# Minibinder design against a Lactobacillus ArpU-family phage transcriptional regulator

Target sequence: MERKDVNEFLKKDFWGYMYDGGIHPGKLTGASFDLAPSGHSNINTTEKSYVEILSKAERAEYLALTILRAIKECTNLTYHGKHRAILEAYYIENLNNSQVRLKVGMTDAEYKPAKKAALIEFIKRYDYWREARDCPELPELFYPQKTKKHPKAIEK

Starting binder: MRKLNRAEKKRQGRLLEAKVRVSKEIEPVEAEIGEVGRFVAENPGDEEARRKLESLQAQHATLMKQFDKITKQLDELD

A model of the two together, with the target as the first chain:
């Protein structure tokens, strides 16, 4: 199973699901489409084509909301980092690292470990929700670490 | 991290949910500590405000103990 870099996932895949799922102001206005699997709507041959299109968008929205839930549930406490605030500002508001650091009121020395901790917390919540909400389309994620090259032979 | 068995996954879910609930109780308490703390600093003779701040800080300490306990229990599953 291929794991994906959490940073690339949140920058690319997450936004792909949000875009495809129509997550923006008004996306749920007049939710008259059959979003439930019960199928009790007045579906016919013409409306079946619309339902199939909406099912793809509905699935993308479901995946995006699963990811978003993992972000929204991250800790946002003074003494345990502002993980949710960092993740929202960087990956949703698209602020750069300097802007996020200033928004959450951290020094450079404080911010870098806090962002790493925020992403690690996100992965744990994401892994839980991915399984609990039955999202096999969503990949496993990892936080990239410095790749150790083959050790020099000082001790070989 | 190792894969959790079915029972461990269920416990992890309950702990994650509990942590969210406690965290959401802590957030407004921290905000109110900030507001009341500023008022107390600007009005040092106001004993009612001072008592309110102490009550908020005690509530915060109790909630943080719950939060830390849940965090430790989650860490034990890793």
């Amino acid at each position: 199973m291929e794991r994906k870099d959490v940073n690339e996932f949140l920058k690319k895949d997450f936004w792909g699901y949000m875009y495809d799922g129509g997550i923006h102001p008004g996306k749920l206005t007049g939710a008259s489409f059959d979003l439930a699997p019960s199928g009790h709507s007045n579906i016919n041959t013409t409306e079946k084509s619309y339902v199939e299109i909406l099912s793809k968008a509905e699935r993308a929205e479901y995946l995006a909301l699963t990811i978003l839930r993992a972000i929204k549930e991250c800790t946002n406490l003074t003494y345990h980092g502002k993980h949710r605030a960092i993740l929202e500002a960087y990956y949703i508001e698209n602020l750069n690292n300097s802007q996020v650091r200033l928004k959450v009121g951290m020094t450079d020395a404080e911010y870098k470990p806090a962002k790493k901790a925020a992403l690690i917390e996100f992965i744990k919540r994401y892994d839980y929700w991915r399984e609990a909400r039955d999202c096999p389309e969503l990949p496993e994620l990892f936080y990239p670490q410095k790749t150790k090259k083959h050790p020099k032979a000082i001790e070989k | 991290m190792r894969k959790l068995n079915r029972a461990e996954k269920k416990r992890q879910g309950r702990l994650l949910e509990a942590k969210v609930r406690v965290s959401k109780e802590i957030e407004p308490v921290e905000a109110e500590i900030g507001e009341v703390g500023r008022f107390v600093a600007e009005n040092p003779g106001d004993e009612e405000a001072r008592r309110k701040l102490e009550s908020l800080q005690a509530q915060h300490a109790t909630l943080m103990k719950q939060f830390d306990k849940i965090t430790k229990q989650l860490d034990e599953l890793d």

All structures and outcomes here were computed, with no affinity measurements behind them.

## Around the target's Leu77 loop

The first mutant combined the binder edits Val20→Ala/Ile26→Val/Phe67→Val/Asp75→Asn, and its predicted effect was strongly negative. In the parent, Val20 and Ile26 on helix 1 rested against the target's Glu73 and Leu77, while Phe67 on helix 2 covered target Thr75, Leu77 and His80. Asp75, also on helix 2, had no lasting contact. The mutant could not be placed reliably, perhaps because shrinking three hydrophobic side chains left too little surface to bury.

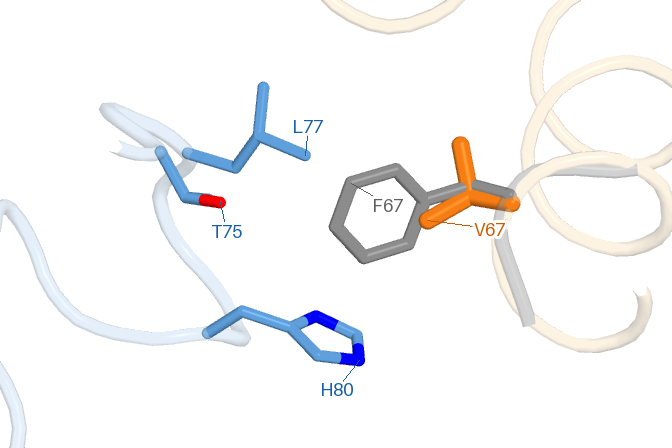
Phe67→Val laid onto the parent's pose near target Thr75, Leu77 and His80, with the old side chain gray, the new one orange and target residues blue. These views use one predicted model apiece and draw its polar contacts as dashes; the text counts only contacts that most of the models share.

Lys19→Asn/Ile26→Leu/Glu27→Ala/Phe67→Tyr had a negative predicted effect. Binder Lys19, on helix 1, had only grazed target Thr75 and Arg125, but Glu27, further along that helix, had formed a salt bridge with target Arg84 that alanine cannot make. The other edits reshaped the side chains around target Leu77 and added a hydroxyl there. With no dependable pose, these possible costs could not be separated.

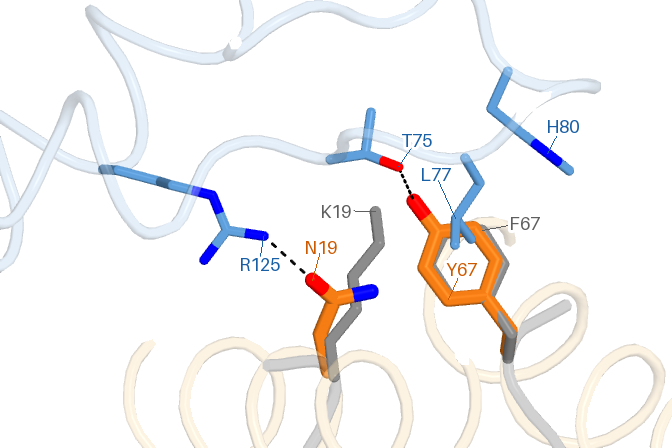
Phe67→Tyr and Lys19→Asn with target Thr75, Leu77, His80 and Arg125.

For Gly13→Leu/Glu30→Phe, both on helix 1, the prediction was strongly negative. Binder Glu30 had leaned on target Leu77 and Thr78 and hydrogen-bonded to the latter's side chain and backbone, bonds that a phenyl ring cannot supply. Gly13 had sat just within reach of target Tyr128, where leucine may have lacked room. The docking became uncertain.

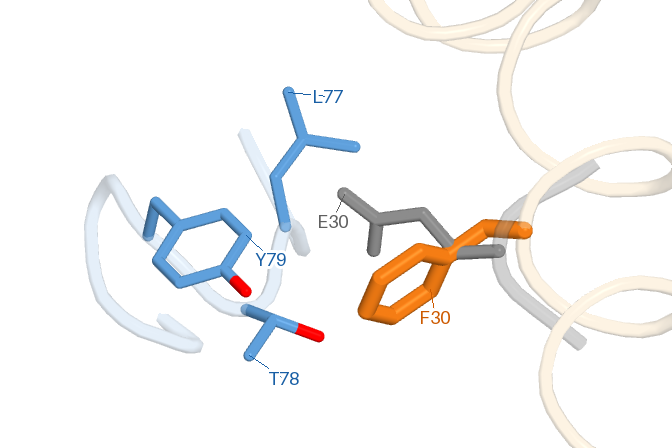
Glu30→Phe laid onto the parent's pose beside target Leu77, Thr78 and Tyr79.

Lys19→Gln/Met64→Ala had a positive predicted effect and became the parent. Binder Gln19 lay against target Thr75 and hydrogen-bonded to Arg125, both of which the lysine had only brushed. A neutral amide plausibly suited the arginine's surroundings better than another positive charge. On helix 2, Met64 had skimmed target Leu77 and His80, whereas Ala64 met Tyr79. Elsewhere, binder Leu16 gained a backbone hydrogen bond with target Arg125, Ser23 reached target Leu77, and Asp68 bonded to target Tyr79. Neither edit was tested alone, so the credit belonged to the pair.

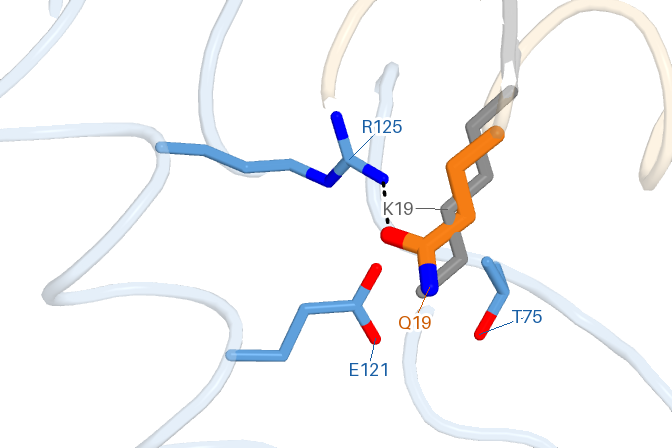
Lys19→Gln with target Thr75, Glu121 and Arg125.

The predicted effect of Ile26→Tyr/Glu30→Trp/Phe67→Met/Asp68→Ser was strongly negative, and no trustworthy pose emerged. Binder positions 26, 30 and 67 had all touched target Leu77. Large rings at the first two may have crowded that loop, while flexible methionine replaced the flat ring at the third. Serine may also have been too short to keep Asp68's hydrogen bond to target Tyr79.

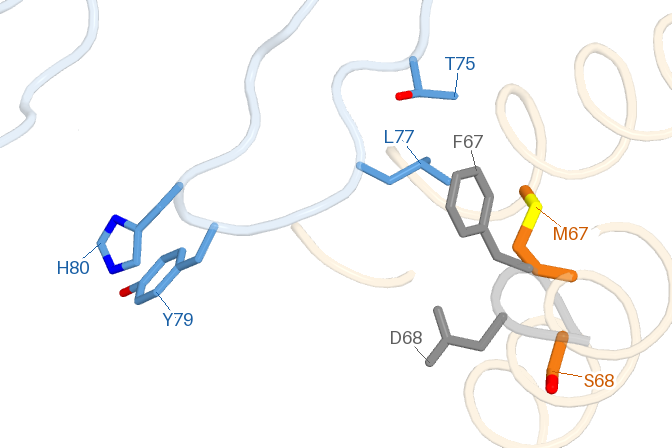
Phe67→Met and Asp68→Ser with target Thr75, Leu77, Tyr79 and His80.

## The target's Lys124–Glu131 helix and the neighboring loop

Gly13→Glu/Leu16→Gln/His60→Tyr/Asp78→Gln also gave a strongly negative prediction. Binder Leu16, on helix 1, had nestled against target Arg125 and Tyr128, and the edits put a polar amide there with an acid one turn away. His60 on helix 2 had contacted target Tyr79, and the C-terminal Asp78 had paired with target Lys124. Losing a nonpolar contact and a side-chain charge could both have mattered, but the model offered no firm placement to check.

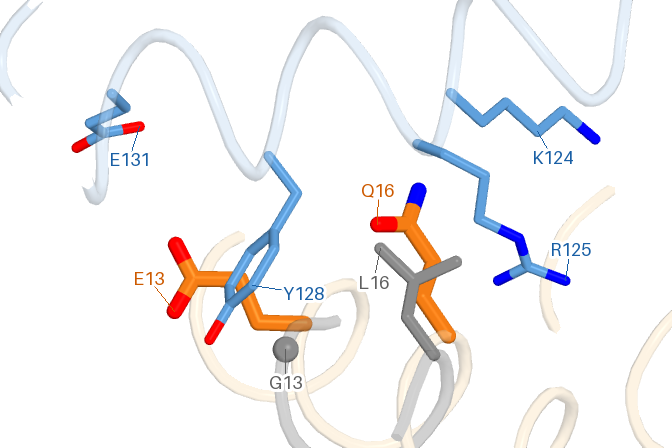
Leu16→Gln and Gly13→Glu with target Lys124, Arg125, Tyr128 and Glu131.

With Glu30→Gln/Asp75→Val, the predicted effect was negative. Binder Gln30 kept the glutamate's contacts with target Leu77 and Thr78 and added a hydrogen bond to the backbone of Asn76. In this parent, however, binder Asp75 had formed a salt bridge with target Lys124, and valine made no stable contact in its place. Binder Leu16 and Ser23 also slipped off target Arg125 and Leu77, respectively. These losses may have outweighed the added bond.

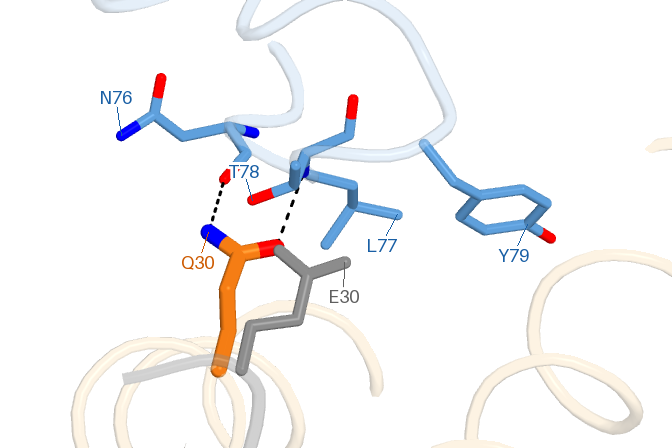
Glu30→Gln with target Asn76, Leu77, Thr78 and Tyr79.

Ser23→Phe/Glu27→Gln/Phe67→Gln/Asp78→Glu was strongly negative in its predicted effect and left the pose unresolved. Binder Ser23, on helix 1, had fitted against target Thr75 and Leu77, where a ring may have been hard to accommodate. The glutamines removed the charge that paired with target Arg84 and the aromatic cover over target Leu77 and His80. Glu78 retained the charge that had faced target Lys124, though on a longer arm.

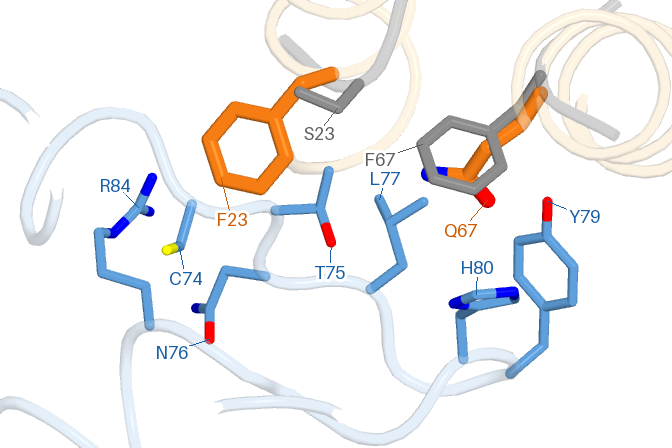
Ser23→Phe and Phe67→Gln laid onto the parent's pose near target Cys74, Thr75, Asn76, Leu77, Tyr79, His80 and Arg84.

A strongly negative prediction followed Lys9→Tyr/Ile26→Phe/Glu30→Met/His60→Val. Binder Lys9, early in helix 1, had formed a salt bridge with target Glu131, which tyrosine could not reproduce. Methionine gave up Glu30's polar bonds to target Thr78, phenylalanine added bulk beside target Leu77, and valine shortened the side chain facing target Tyr79. The complex was too uncertain to show which change mattered most.

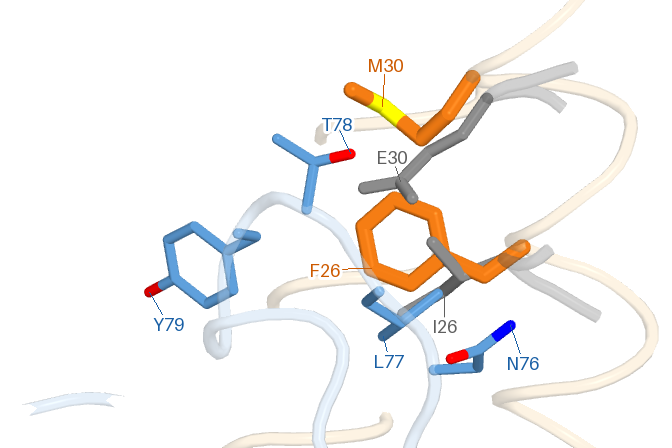
Glu30→Met and Ile26→Phe with target Asn76, Leu77, Thr78 and Tyr79.

## The target's Glu73–Leu77 stretch

Asn5→Thr/Glu17→Gln/Ser23→Glu/Thr71→Val had a positive predicted effect, and all four edits were carried into the new parent. Binder Glu23 kept serine's packing against target Thr75 and Leu77 and added hydrogen bonds to Thr75 and to the backbone of Asn76 and Leu77. A carboxylate is well suited to accepting bonds from a loop's exposed amide groups, which made this a likely contributor, although it was never isolated.

On helix 1, binder Gln17 rested on target Tyr128, to which the glutamate had hydrogen-bonded. Val71 on helix 2 came just within reach of target His80, and position 5, in the N-terminal loop, still had no persistent contact. Binder Glu30 lost its packing on target Leu77 and its bonds to Thr78, so those were evidently dispensable in this setting.

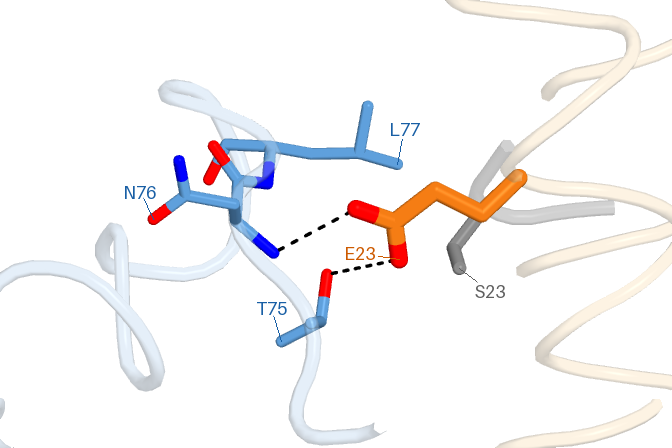
Ser23→Glu with target Thr75, Asn76 and Leu77.

The prediction for Lys9→His/Val20→Leu/Ile26→Tyr/Glu30→Val was strongly negative. Binder Leu20 and Tyr26 still met target Glu73 and Leu77, but His9 lost the salt bridge to target Glu131, and Val30 gave up a faint contact with Leu77. Binder Glu23 also lost its bond to the backbone of target Leu77, and Asp68 lost the bond it made to target His80 in the parent. The larger side chains may have kept their partners while disturbing the polar contacts nearby.

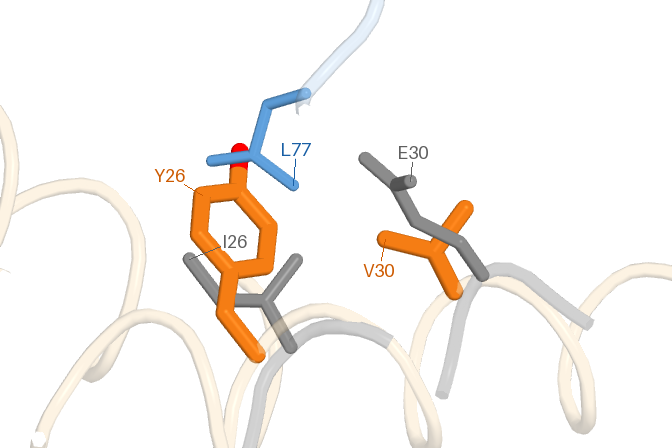
Ile26→Tyr and Glu30→Val with target Leu77.

Glu23→Tyr/Asp78→Asn had a strongly negative predicted effect. Binder Tyr23 spread across target Glu73, Cys74, Thr75 and Leu77 and bonded to the backbone of Glu73 and Cys74, but glutamate's hydrogen bonds to Thr75, Asn76 and Leu77 were gone. Binder Asn78 only grazed target Lys124, where there had been a salt bridge. Binder Glu30, Ala64 and Phe67 regained contacts with target Thr78, Tyr79 and Thr75, respectively, yet this broader contact apparently did not make up for what the two carboxylates had provided.

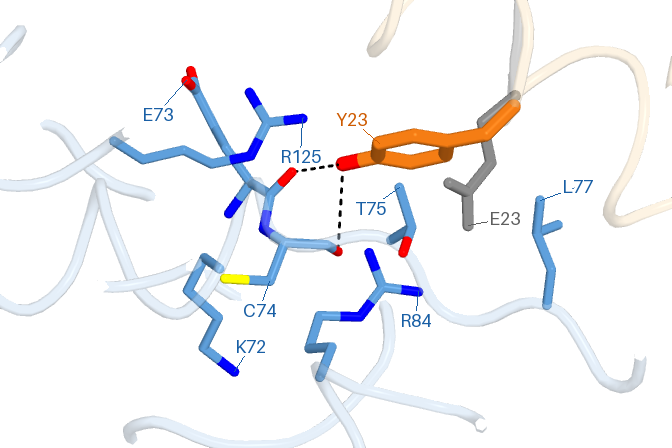
Glu23→Tyr with target Lys72, Glu73, Cys74, Thr75, Leu77, Arg84 and Arg125.

Phe67→Ser/Asp78→Tyr likewise came out strongly negative in the prediction, with no credible docking. Serine was probably too small and polar to replace the binder's ring against target Leu77 and His80, and tyrosine lacked the side-chain charge that had paired with target Lys124. Either loss could have been responsible.

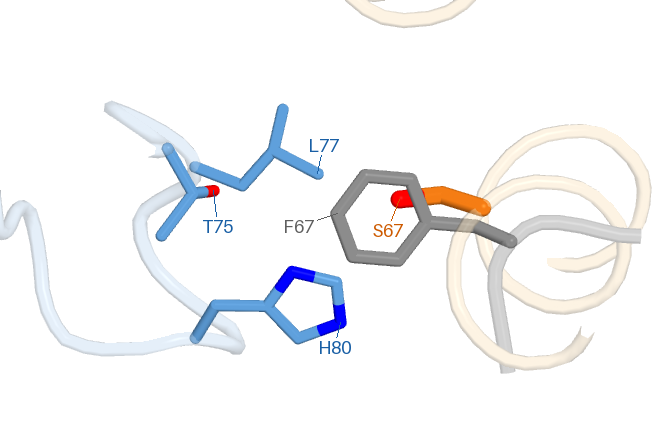
Phe67→Ser with target Thr75, Leu77 and His80.

## Binder helix 1 against target Arg125 and Tyr128

For Gln12→Arg/Leu16→Ile, the predicted effect was strongly negative. Binder Gln12 had hardly reached target Lys124, whereas Arg12 formed a salt bridge with target Glu131, and binder Asp75 gained one with Lys124. Ile16 touched target Tyr128 but lost leucine's packing on Lys124 and Arg125, along with the backbone hydrogen bond to Arg125. Binder Glu23 also lost its bond to the backbone of target Leu77. The new ion pairs may have come at the expense of helix 1's fit.

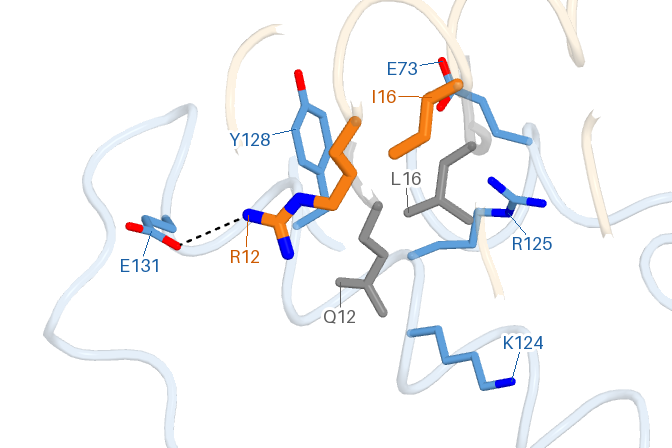
Leu16→Ile and Gln12→Arg with target Glu73, Lys124, Arg125, Tyr128 and Glu131.

Lys3→His/Lys9→Arg/Leu16→Ile/Val20→Arg had a roughly neutral predicted effect, and the parent was kept. Binder His3, in the N-terminal loop, dropped a marginal contact with target Glu140, while Arg9 preserved the salt bridge to target Glu131 and added packing. Arg20 still lay on target Glu73 but brought its charge close to target Arg84. The pose shifted, with binder Gln12 meeting target Tyr128 and Glu30 returning to target Leu77 and Thr78. Here Ile16 rested on both target Arg125 and Tyr128, suggesting that its cost depended on the accompanying edits.

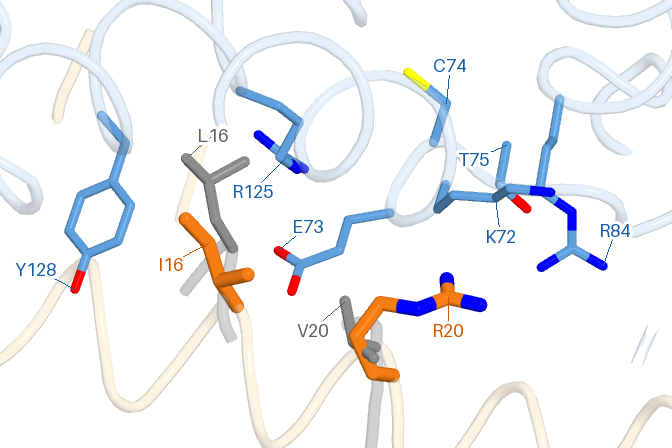
Leu16→Ile and Val20→Arg with target Lys72, Glu73, Cys74, Thr75, Arg84, Arg125 and Tyr128.

Gln19→Ile/Glu23→Phe produced a strongly negative prediction. The binder's original side chains had hydrogen-bonded to target Arg125 and to the Thr75–Leu77 loop, and neither nonpolar replacement could do so. The lack of a reliable pose was consistent with those polar contacts helping to position helix 1.

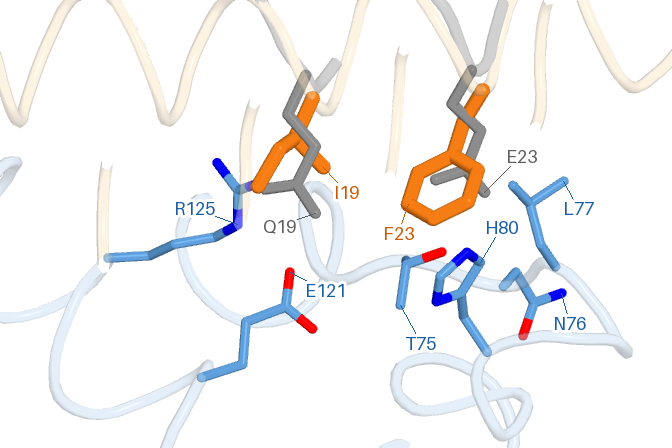
Glu23→Phe and Gln19→Ile laid onto the parent's pose near target Thr75, Asn76, Leu77, His80, Glu121 and Arg125.

## The interface as a whole

The best design carried Asn5→Thr/Glu17→Gln/Lys19→Gln/Ser23→Glu/Met64→Ala/Thr71→Val. Its predicted effect relative to the start was strongly positive, and its interface was modelled with confidence.

Final binder: MRKLTRAEKKRQGRLLQAQVRVEKEIEPVEAEIGEVGRFVAENPGDEEARRKLESLQAQHATLAKQFDKIVKQLDELD

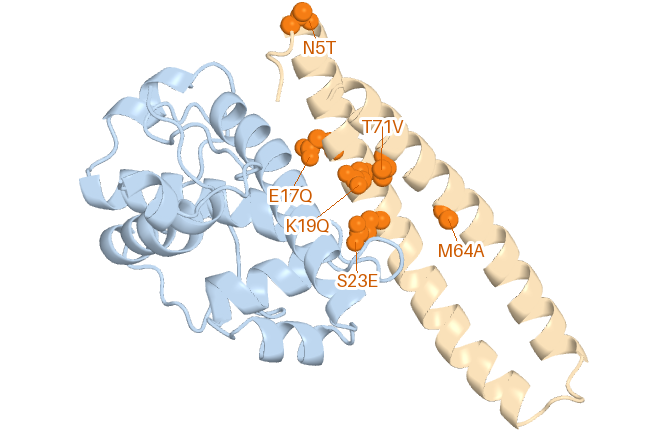
The final complex, with the target pale blue, the binder pale orange and the side chains that differ from the start as orange spheres.

Because every mutant combined edits, the preferences at single positions remained inferences. At the target's Thr75–His80 loop, the predictions favored a hydrogen-bond acceptor, glutamate, at binder position 23, with Ile26 and Phe67 supplying hydrophobic cover for target Leu77 and Asp68 bonding to target His80. Along the target's Lys124–Glu131 helix, they favored a neutral amide at binder position 19 facing Arg125, an aliphatic side chain at 16, a positive charge at 9 for Glu131, and aspartate at 78 for Lys124. Binder Gln17 and Val20 added packing on target Tyr128 and Glu73.

The predictions argued against aromatic rings at binder positions 23, 26 and 30, and every mutant that replaced Ile26, Phe67 or Asp78 fared worse. They favored keeping the hydrogen bonds to the target's loop backbone and Arg125 over trading them for extra bulk or a new salt bridge.